Substitutions in a minibinder directed at RRP40

The binder covered a surface of exosome complex component RRP40, from Pancrustacea, made up of a helical patch, where basic and aliphatic side chains mingled, and a set of largely hydrophobic strands with their adjoining loops. All structures and all changes in binding described here were computed from predicted interfaces, and none was measured.

Target sequence: MCGSPARTNQNEIEEEKYVPARGDDVIGVVTNKVGESYKVNIGSSEEASLSSIAFPGATKKNKPNIQIGDLVFAKLLIASIDMEPELVCVNSLGENVGLGVLSTSGFLFTVPLHHIRKLLNPECTLLKSLGKALSFEIAVGMNGKIWIKAKSVKQTIALARAISISEHMNKEEMNKLCRKFVDRQAGF

Starting binder, 93 residues: DDEEEIKKLAKEFAEKAAKLFKELMQAEDDDEIDRILKQLEKLVKEFLKKVGNKEVALKFHSSSLDYIYLNLNGVKLYAAPDGEVDVYVRVKQ

Backbone model:
């Protein structure tokens, strides 16, 4: 009694916690400050640690102004089953690589982890097609979090919805979605 | 000032905001989106009246990371629909 077709159990996948992996970009919520480090909720079993100096140009005397509730786009430096995850917002040279505190005027939402992989697949053109319709900033976390900022809250929510409903769409359905989105923007 | 009363108000506010955020992500057209955003704006205005010049930030503890975040008039709104809520009140300067 073998040979179940290769298929995923979507309900179980959607309920699983994110498992931190070294090198992943994630979006997290700052939940506390302990000494010179922040605790960040990234949707894993344990909160992650983020040093206050793990930002471009930060030193003990020149630290970023980060408050509880702020969103951060960060990379996992340490991720093992027996250790607290550690995040950084710089590369190994201390340079700005697009990580850091996300603007408070953006919108954060969650999609299933498999949807993140679909969106980031080079064959998926959804984000590029939406970007042709209007200008927006986006951060995509491997932990299922997406942050978007367009010029207005209405445009931002419309983008978030378009991305969310694309989960089970094929290429033709996504093209139709993008054309509908373009038509709505042109009517303004 | 009664910190416990403000925490209770903020928890009620957070629960209502989380419901509206869920509806916002399920909205079918621009008119529905506009209607829900107006409800969120009204909810934020009423909440800000009650807390005055105090700062409010919501900290959620949840096994599910279904965060929804939107900043309206200096109030950071993020919610985990199935989680515990800790409240941080912030004064808008």
């Amino acid at each position: 009694m073998c040979g179940s077709p290769a298929r995923t159990n979507q309900n179980e996948i959607e309920e699983e916690k994110y498992v931190p992996a070294r090198g992943d970009d994630v979006i997290g919520v700052v939940t506390n400050k302990v000494g010179e480090s922040y605790k960040v909720n990234i949707g894993s079993s344990e909160e992650a640690s983020l040093s206050s100096i793990a930002f471009p140009g930060a030193t003990k005397k020149n630290k970023p102004n980060i408050q509880i509730g702020d969103l951060v786009f960060a990379k996992l430096l340490i991720a093992s089953i027996d250790m607290e995850p550690e995040l950084v917002c710089v590369n190994s040279l201390g340079e700005n690589v697009g990580l850091g505190v996300l603007s408070t005027s953006g919108f954060l939402f969650t999609v299933p982890l498999h949807h993140i992989r679909k969106l980031l697949n080079p064959e998926c053109t959804l984000l590029k097609s939406l970007g042709k319709a209007l200008s927006f900033e986006i951060a995509v976390g491997m932990n299922g979090k997406i942050w978007i900022k367009a010029k207005s809250v209405k445009q931002t929510i419309a983008l978030a919805r378009a991305i969310s409903i694309s989960e089970h769409m094929n290429k033709e359905e996504m093209n139709k979605l993008c054309r509908k989105f373009v038509d709505r923007q042109a009517g303004f | 000032d009664d910190e416990e009363e403000i925490k209770k108000l903020a928890k009620e506010f957070a629960e209502k905001a989380a419901k509206l955020f869920k509806e916002l992500m399920q909205a079918e057209d621009d008119d529905e989106i506009d209607r829900i955003l107006k409800q969120l704006e009204k909810l934020v205005k009423e909440f800000l009246k009650k807390v005055g010049n105090k700062e409010v930030a919501l900290k959620f503890h949840s096994s599910s990371l279904d965060y929804i975040y939107l900043n309206l008039n200096g109030v950071k709104l993020y919610a985990a629909p199935d989680g515990e809520v800790d409240v941080y009140v912030r004064v808008k300067q």

Initially, the binder's helices placed L24 and I33 against target I157 and L37 against target V153, while binder D30 and D34 formed salt bridges with target R184 and K154. The binder's second strand lay against target F107 and L108, and its third reached target V29, G69 and D70. Each round modified the best design so far, called the reference, and was compared with it.

Round 1 made the substitutions D34E, S63W and N71S, and the calculation was about indifferent, leaving the reference unchanged. The longer acid in helix 2 kept its salt bridge to target K154, and the loop tryptophan only grazed target K17. In strand 2, serine still touched target T104 but lost the hydrogen bond to it.

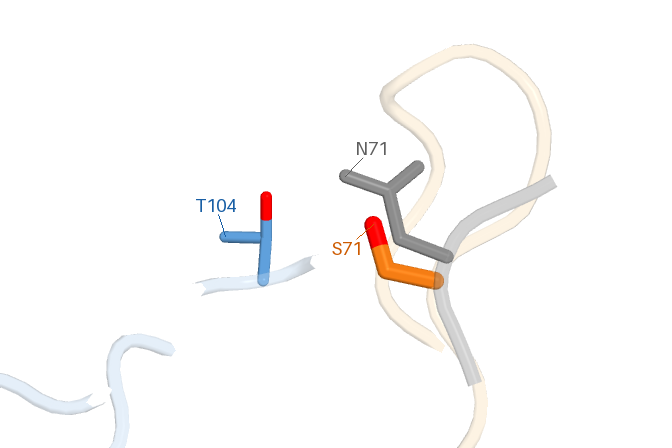
N71S beside target T104, with the old side chain gray, the new one orange and the target residue blue. Dashes in these pictures mark polar contacts in a single prediction; the discussion ignores those that don't recur across predictions.

Round 2 combined D66P and Y67E, which the calculation strongly favored, giving a new reference. The strand 2 tyrosine had only skimmed the target, whereas glutamate formed a hydrogen bond with target T110 and a salt bridge with K145. The loop proline made no stable contact, and binder L65 lost contacts as the pose shifted. An acid plausibly suited this polar site, although proline's backbone rigidity may also have contributed.

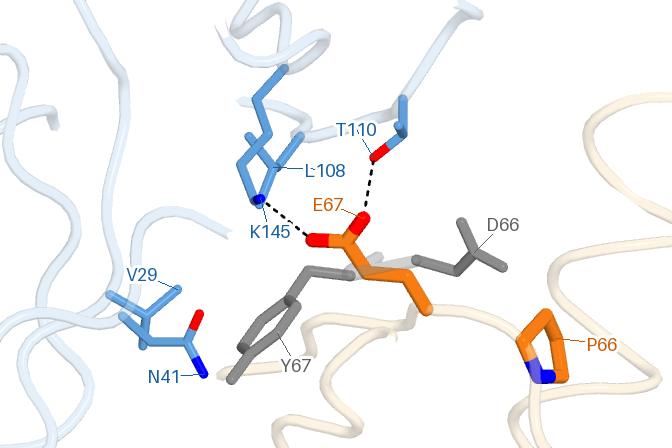
Y67E and D66P with target V29, N41, L108, T110 and K145.

In round 3, D29S and Y69F were disfavored. The loop aspartate had merely brushed target R184, but binder Y69, in strand 2, had hydrogen-bonded to the backbone of target G69. Phenylalanine stayed against target L71 and L108 in a shifted pose, losing that bond and the contact with target V29. The hydroxyl therefore seemed useful in this reference.

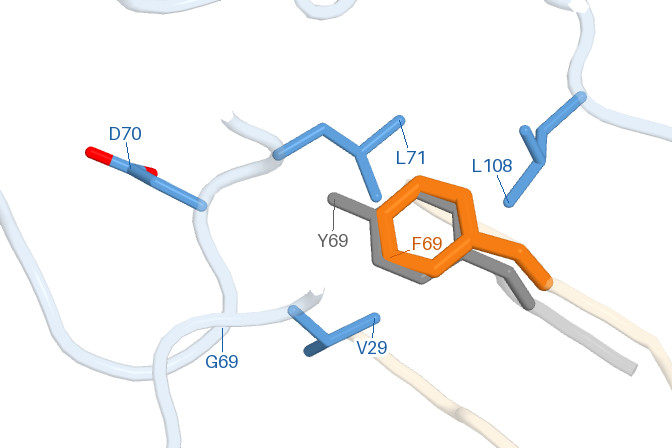
Y69F with target V29, G69, D70, L71 and L108.

Round 4 tried Q26E, L65S and Y69F, a set the calculation disfavored. Position 26, in helix 1, remained peripheral. In a shifted pose, the loop serine hydrogen-bonded to target K145 and the phenylalanine backbone paired with target L108. These gains apparently did not offset losing both the bond to target G69 and the salt bridge from binder E67.

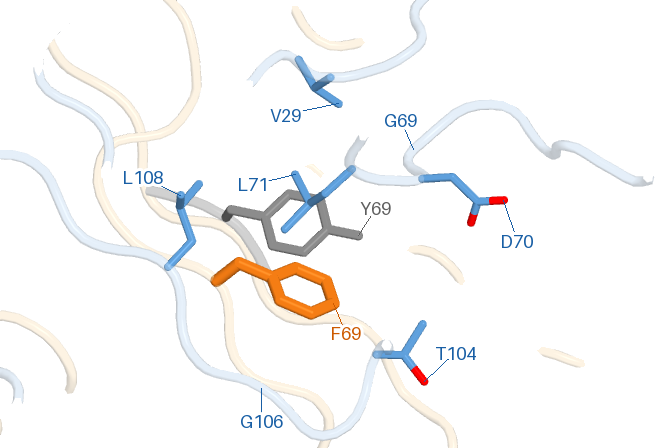
Y69F with target residues including G69, L71, T104 and L108.

L9A, E15K and I68L, in round 5, were favored and carried forward. Neither the helix 1 positions, 9 and 15, nor position 68 in strand 2 touched the target consistently before or after, so the contacts did not explain the gain.

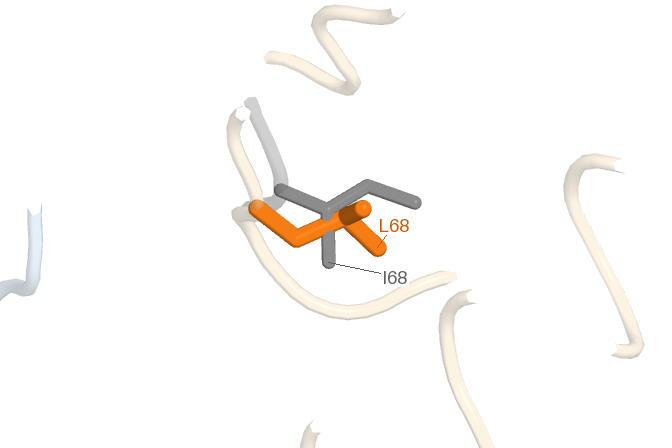
I68L, with no target residue near enough to be drawn.

Round 6 introduced Q26E, L65S and K76L and was strongly disfavored. In strand 3, binder K76 had formed a salt bridge with target D70 and a hydrogen bond to the backbone of target I68. Leucine could supply neither, and rested against target G69 and L71 in a different pose. The other substituted positions had little contact, making the lost amine a plausible cause.

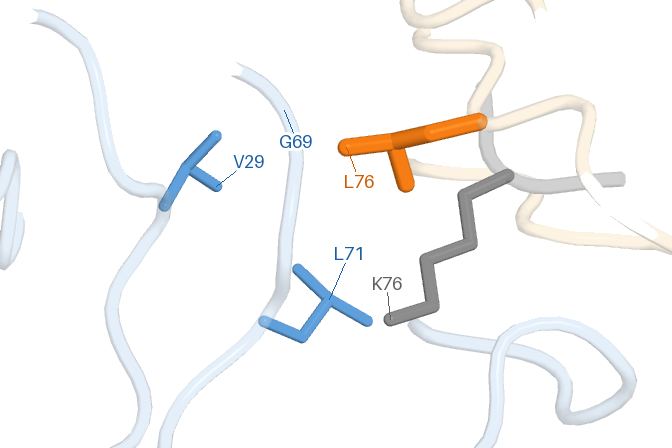
K76L with target V29, G69 and L71, the old binder superimposed on the new pose.

For D30E, Y69F and K76L in round 7, the calculation was strongly unfavorable. Nonpolar contact persisted at each position, but the salt bridges to target R184 and D70 disappeared, as did the hydrogen bonds to target I68 and G69. New salt bridges from binder D82 and R90 apparently failed to compensate.

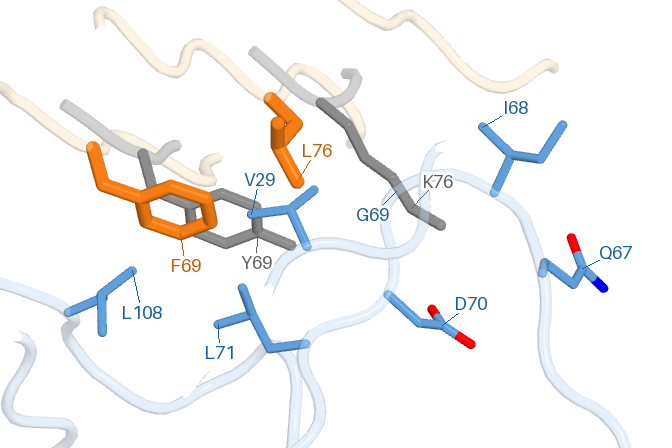
Y69F and K76L with target residues including I68, G69, D70 and L71.

Round 8 brought together D30E, N53D, H61E and V91R, and the calculation strongly disfavored them. Binder E30 kept the salt bridge to target R184 but no longer lay against K154. The three loop positions had little or no contact before or after, leaving the size of the penalty unexplained.

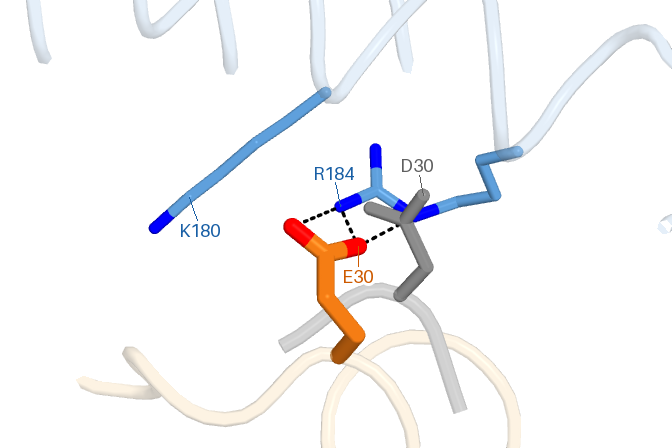
D30E with target K180 and R184, the old binder superimposed on the new pose.

The substitutions of round 9, K15E, D34E, H61P and E67Y, were disfavored. Tyrosine remained against target T110 but could not form the salt bridge with K145, and as the pose shifted, binder Y69 lost its bond to target G69. Binder E34 retained its pairing with target K154, while positions 15 and 61 stayed off the interface. The contacts thus pointed to position 67, without isolating it.

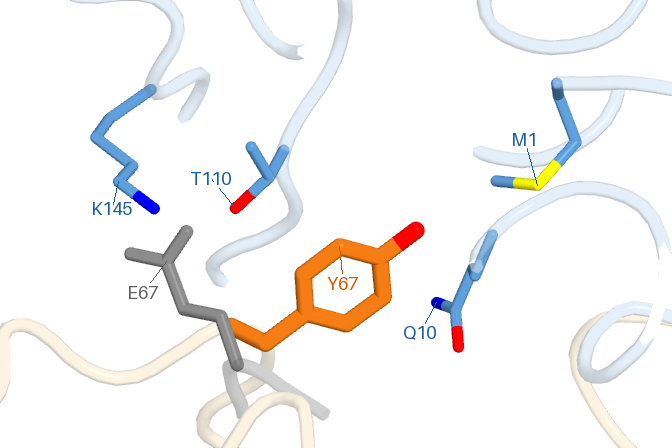
E67Y with target M1, Q10, T110 and K145.

Round 10 tested D30E, E67A, A80M and K92H, which were strongly disfavored. Alanine lacked the carboxylate that had engaged target T110 and K145, and position 30 lost its salt bridge to target R184. The pose shifted, and binder Y69 and K76 lost their hydrogen bonds. Methionine in strand 3 reached target V29, probably a poor exchange for those polar contacts, and loop position 92 remained marginal.

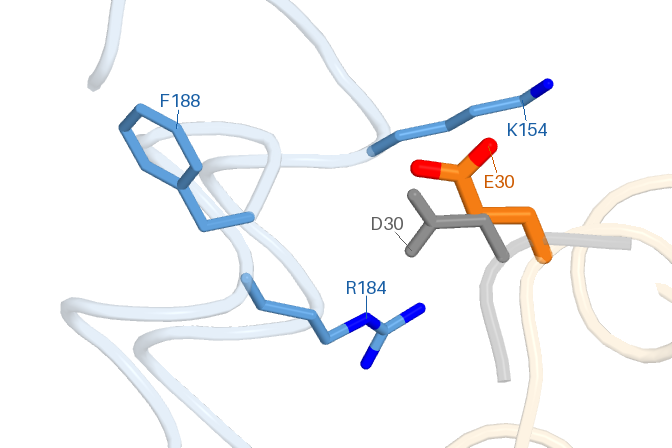
D30E with target K154, R184 and F188.

In round 11, D34E, F60R and L65S were favored by the calculation and entered the reference. Binder E34 preserved the salt bridge to target K154, R60 made no stable contact, and S65 only brushed the surface. The pose shifted, however, bringing helix 2 residues D30, I33 and L37 against target R184, A158 and K154, respectively. This packing may have outweighed the losses, which included the salt bridge from binder E67. Binder Y69 now hydrogen-bonded to the backbone of target T104 instead of G69.

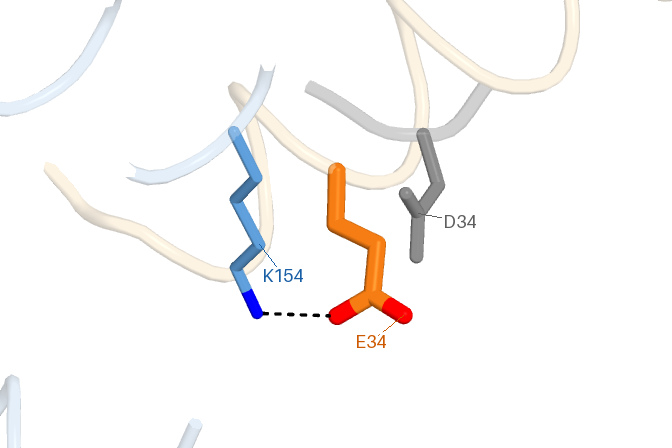
D34E beside target K154.

Round 12 added D2S, D30E, Y69F and A79L; the calculation favored the set, and it became the reference. Binder E30 gained a salt bridge with target R184, perhaps through its longer reach. Phenylalanine gave up the hydrogen bond to target T104 but kept the packing on L71, T104 and L108 and the backbone pairing. Positions 2 and 79 had no lasting contact. D30E and Y69F had both appeared in disfavored sets, suggesting that their value depended on the pose or the accompanying substitutions.

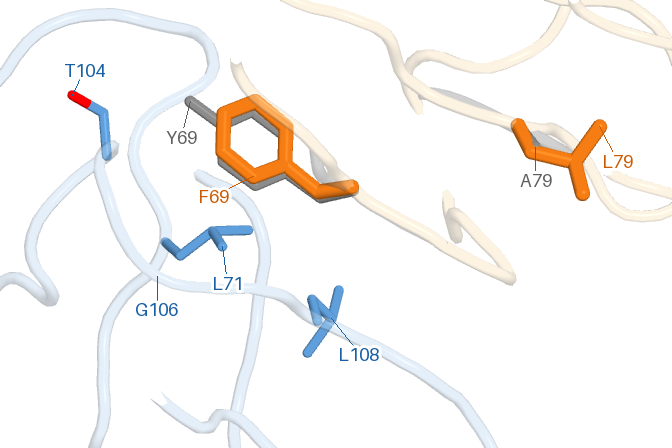
Y69F and A79L with target L71, T104, G106 and L108.

S63K, K76L and A80D followed in round 13 and were disfavored. Leucine scarcely reached target T104, against which lysine had rested, and binder E30 and I33 lost packing on target R184 and R161. A new backbone hydrogen bond from binder K63 to target N41 was apparently insufficient, and the aspartate in strand 3 found no target partner.

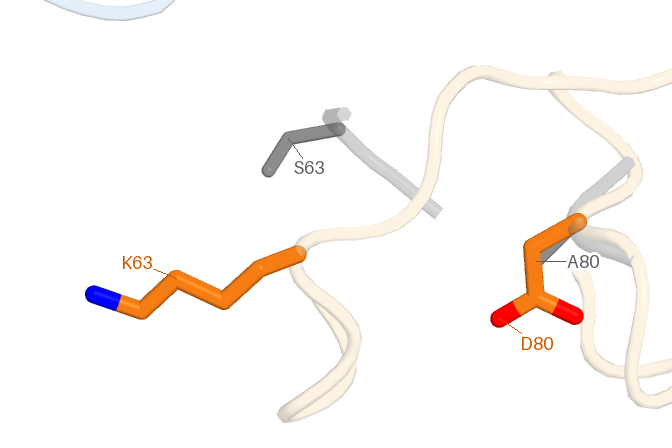
S63K and A80D, the old binder superimposed on the new pose, with no target residue near enough to be drawn.

Round 14 made E30Q, P66T, E67I and F69M, which the calculation strongly disfavored. No reliable pose emerged, so the new contacts were unknown. The replaced residues had engaged target R184, V29, K145, T110 and the surface around L108, so the set may have disturbed the helical and strand contacts at once.

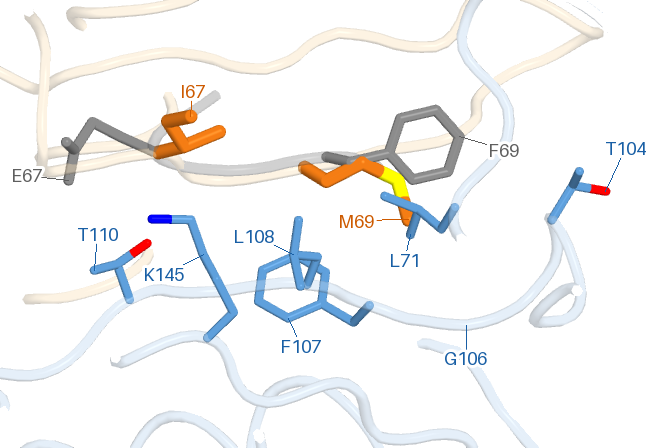
F69M and E67I with target residues including L71, L108, T110 and K145.

With S64D, L68F, F69M and Q93K, round 15 was strongly disfavored. Binder F68 reached target F109 as well as F107, the D64 backbone bonded to target N41, and the terminal lysine remained peripheral. Methionine kept the backbone pairing with target L108 but lost contact with T104, while binder L37 and E67 lost packing on target I157 and T110. A flexible chain may have filled the site at position 69 less well than a ring.

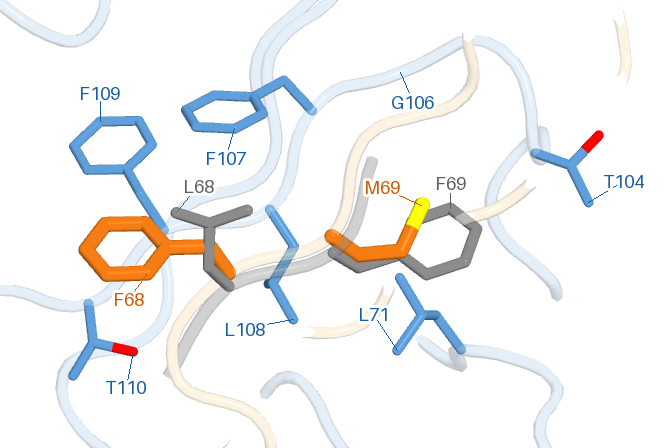
F69M and L68F with target residues including L71, T104, F107, L108 and F109.

Round 16 combined D29S, K76L and A80D, and the calculation strongly disfavored the result. Leucine again weakened the contact with target T104, while positions 29 and 80 stayed off the interface and binder R90 gained a salt bridge with target D70. These modest changes did not account for so large a penalty.

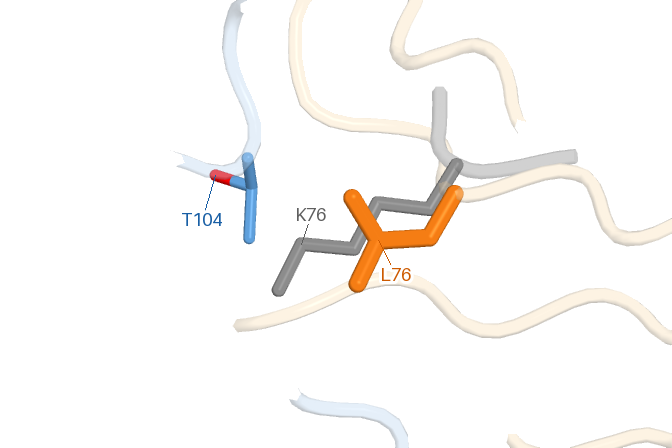
K76L beside target T104.

The best design was therefore that of round 12, strongly favored over the start and with a confidently predicted interface. It carried D2S, L9A, E15K, D30E, D34E, F60R, L65S, D66P, Y67E, I68L, Y69F and A79L.

Final sequence: DSEEEIKKAAKEFAKKAAKLFKELMQAEDEDEIERILKQLEKLVKEFLKKVGNKEVALKRHSSSSPELFLNLNGVKLYLAPDGEVDVYVRVKQ

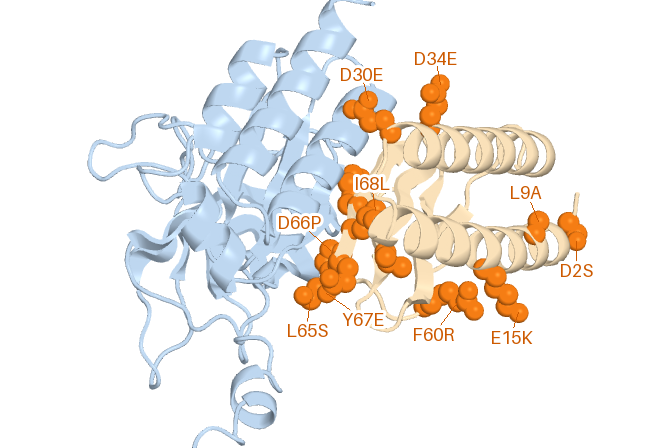
The final complex, with the target pale blue, the binder pale orange and the side chains that differ from the start as orange spheres.

Overall, the predictions favored a binder that held both parts of the surface, although no substitution was tested alone. On the helical patch, aliphatic binder residues L24, I33 and L37 covered target V153, I157 and A158, acids at binder positions 30 and 34 paired with target R184 and K154, and the binder backbone hydrogen-bonded to target R161. On the strands, the favored arrangement had proline and glutamate at binder positions 66 and 67, beside target K145 and T110, and leucines at 68 and 70 against target F107. An aromatic ring at binder position 69 lay on target L71 and L108, the backbones of 67 and 69 paired with the target strand, and binder K76 and Y78 met target T104 and G69.

The predictions argued against leucine at binder position 76, methionine at 69 and replacement of E67, since every set containing one of these was disfavored. They also suggested caution in trading polar contacts for nonpolar ones: phenylalanine at 69 belonged to a favored design only once the tyrosine it replaced no longer bonded to target G69.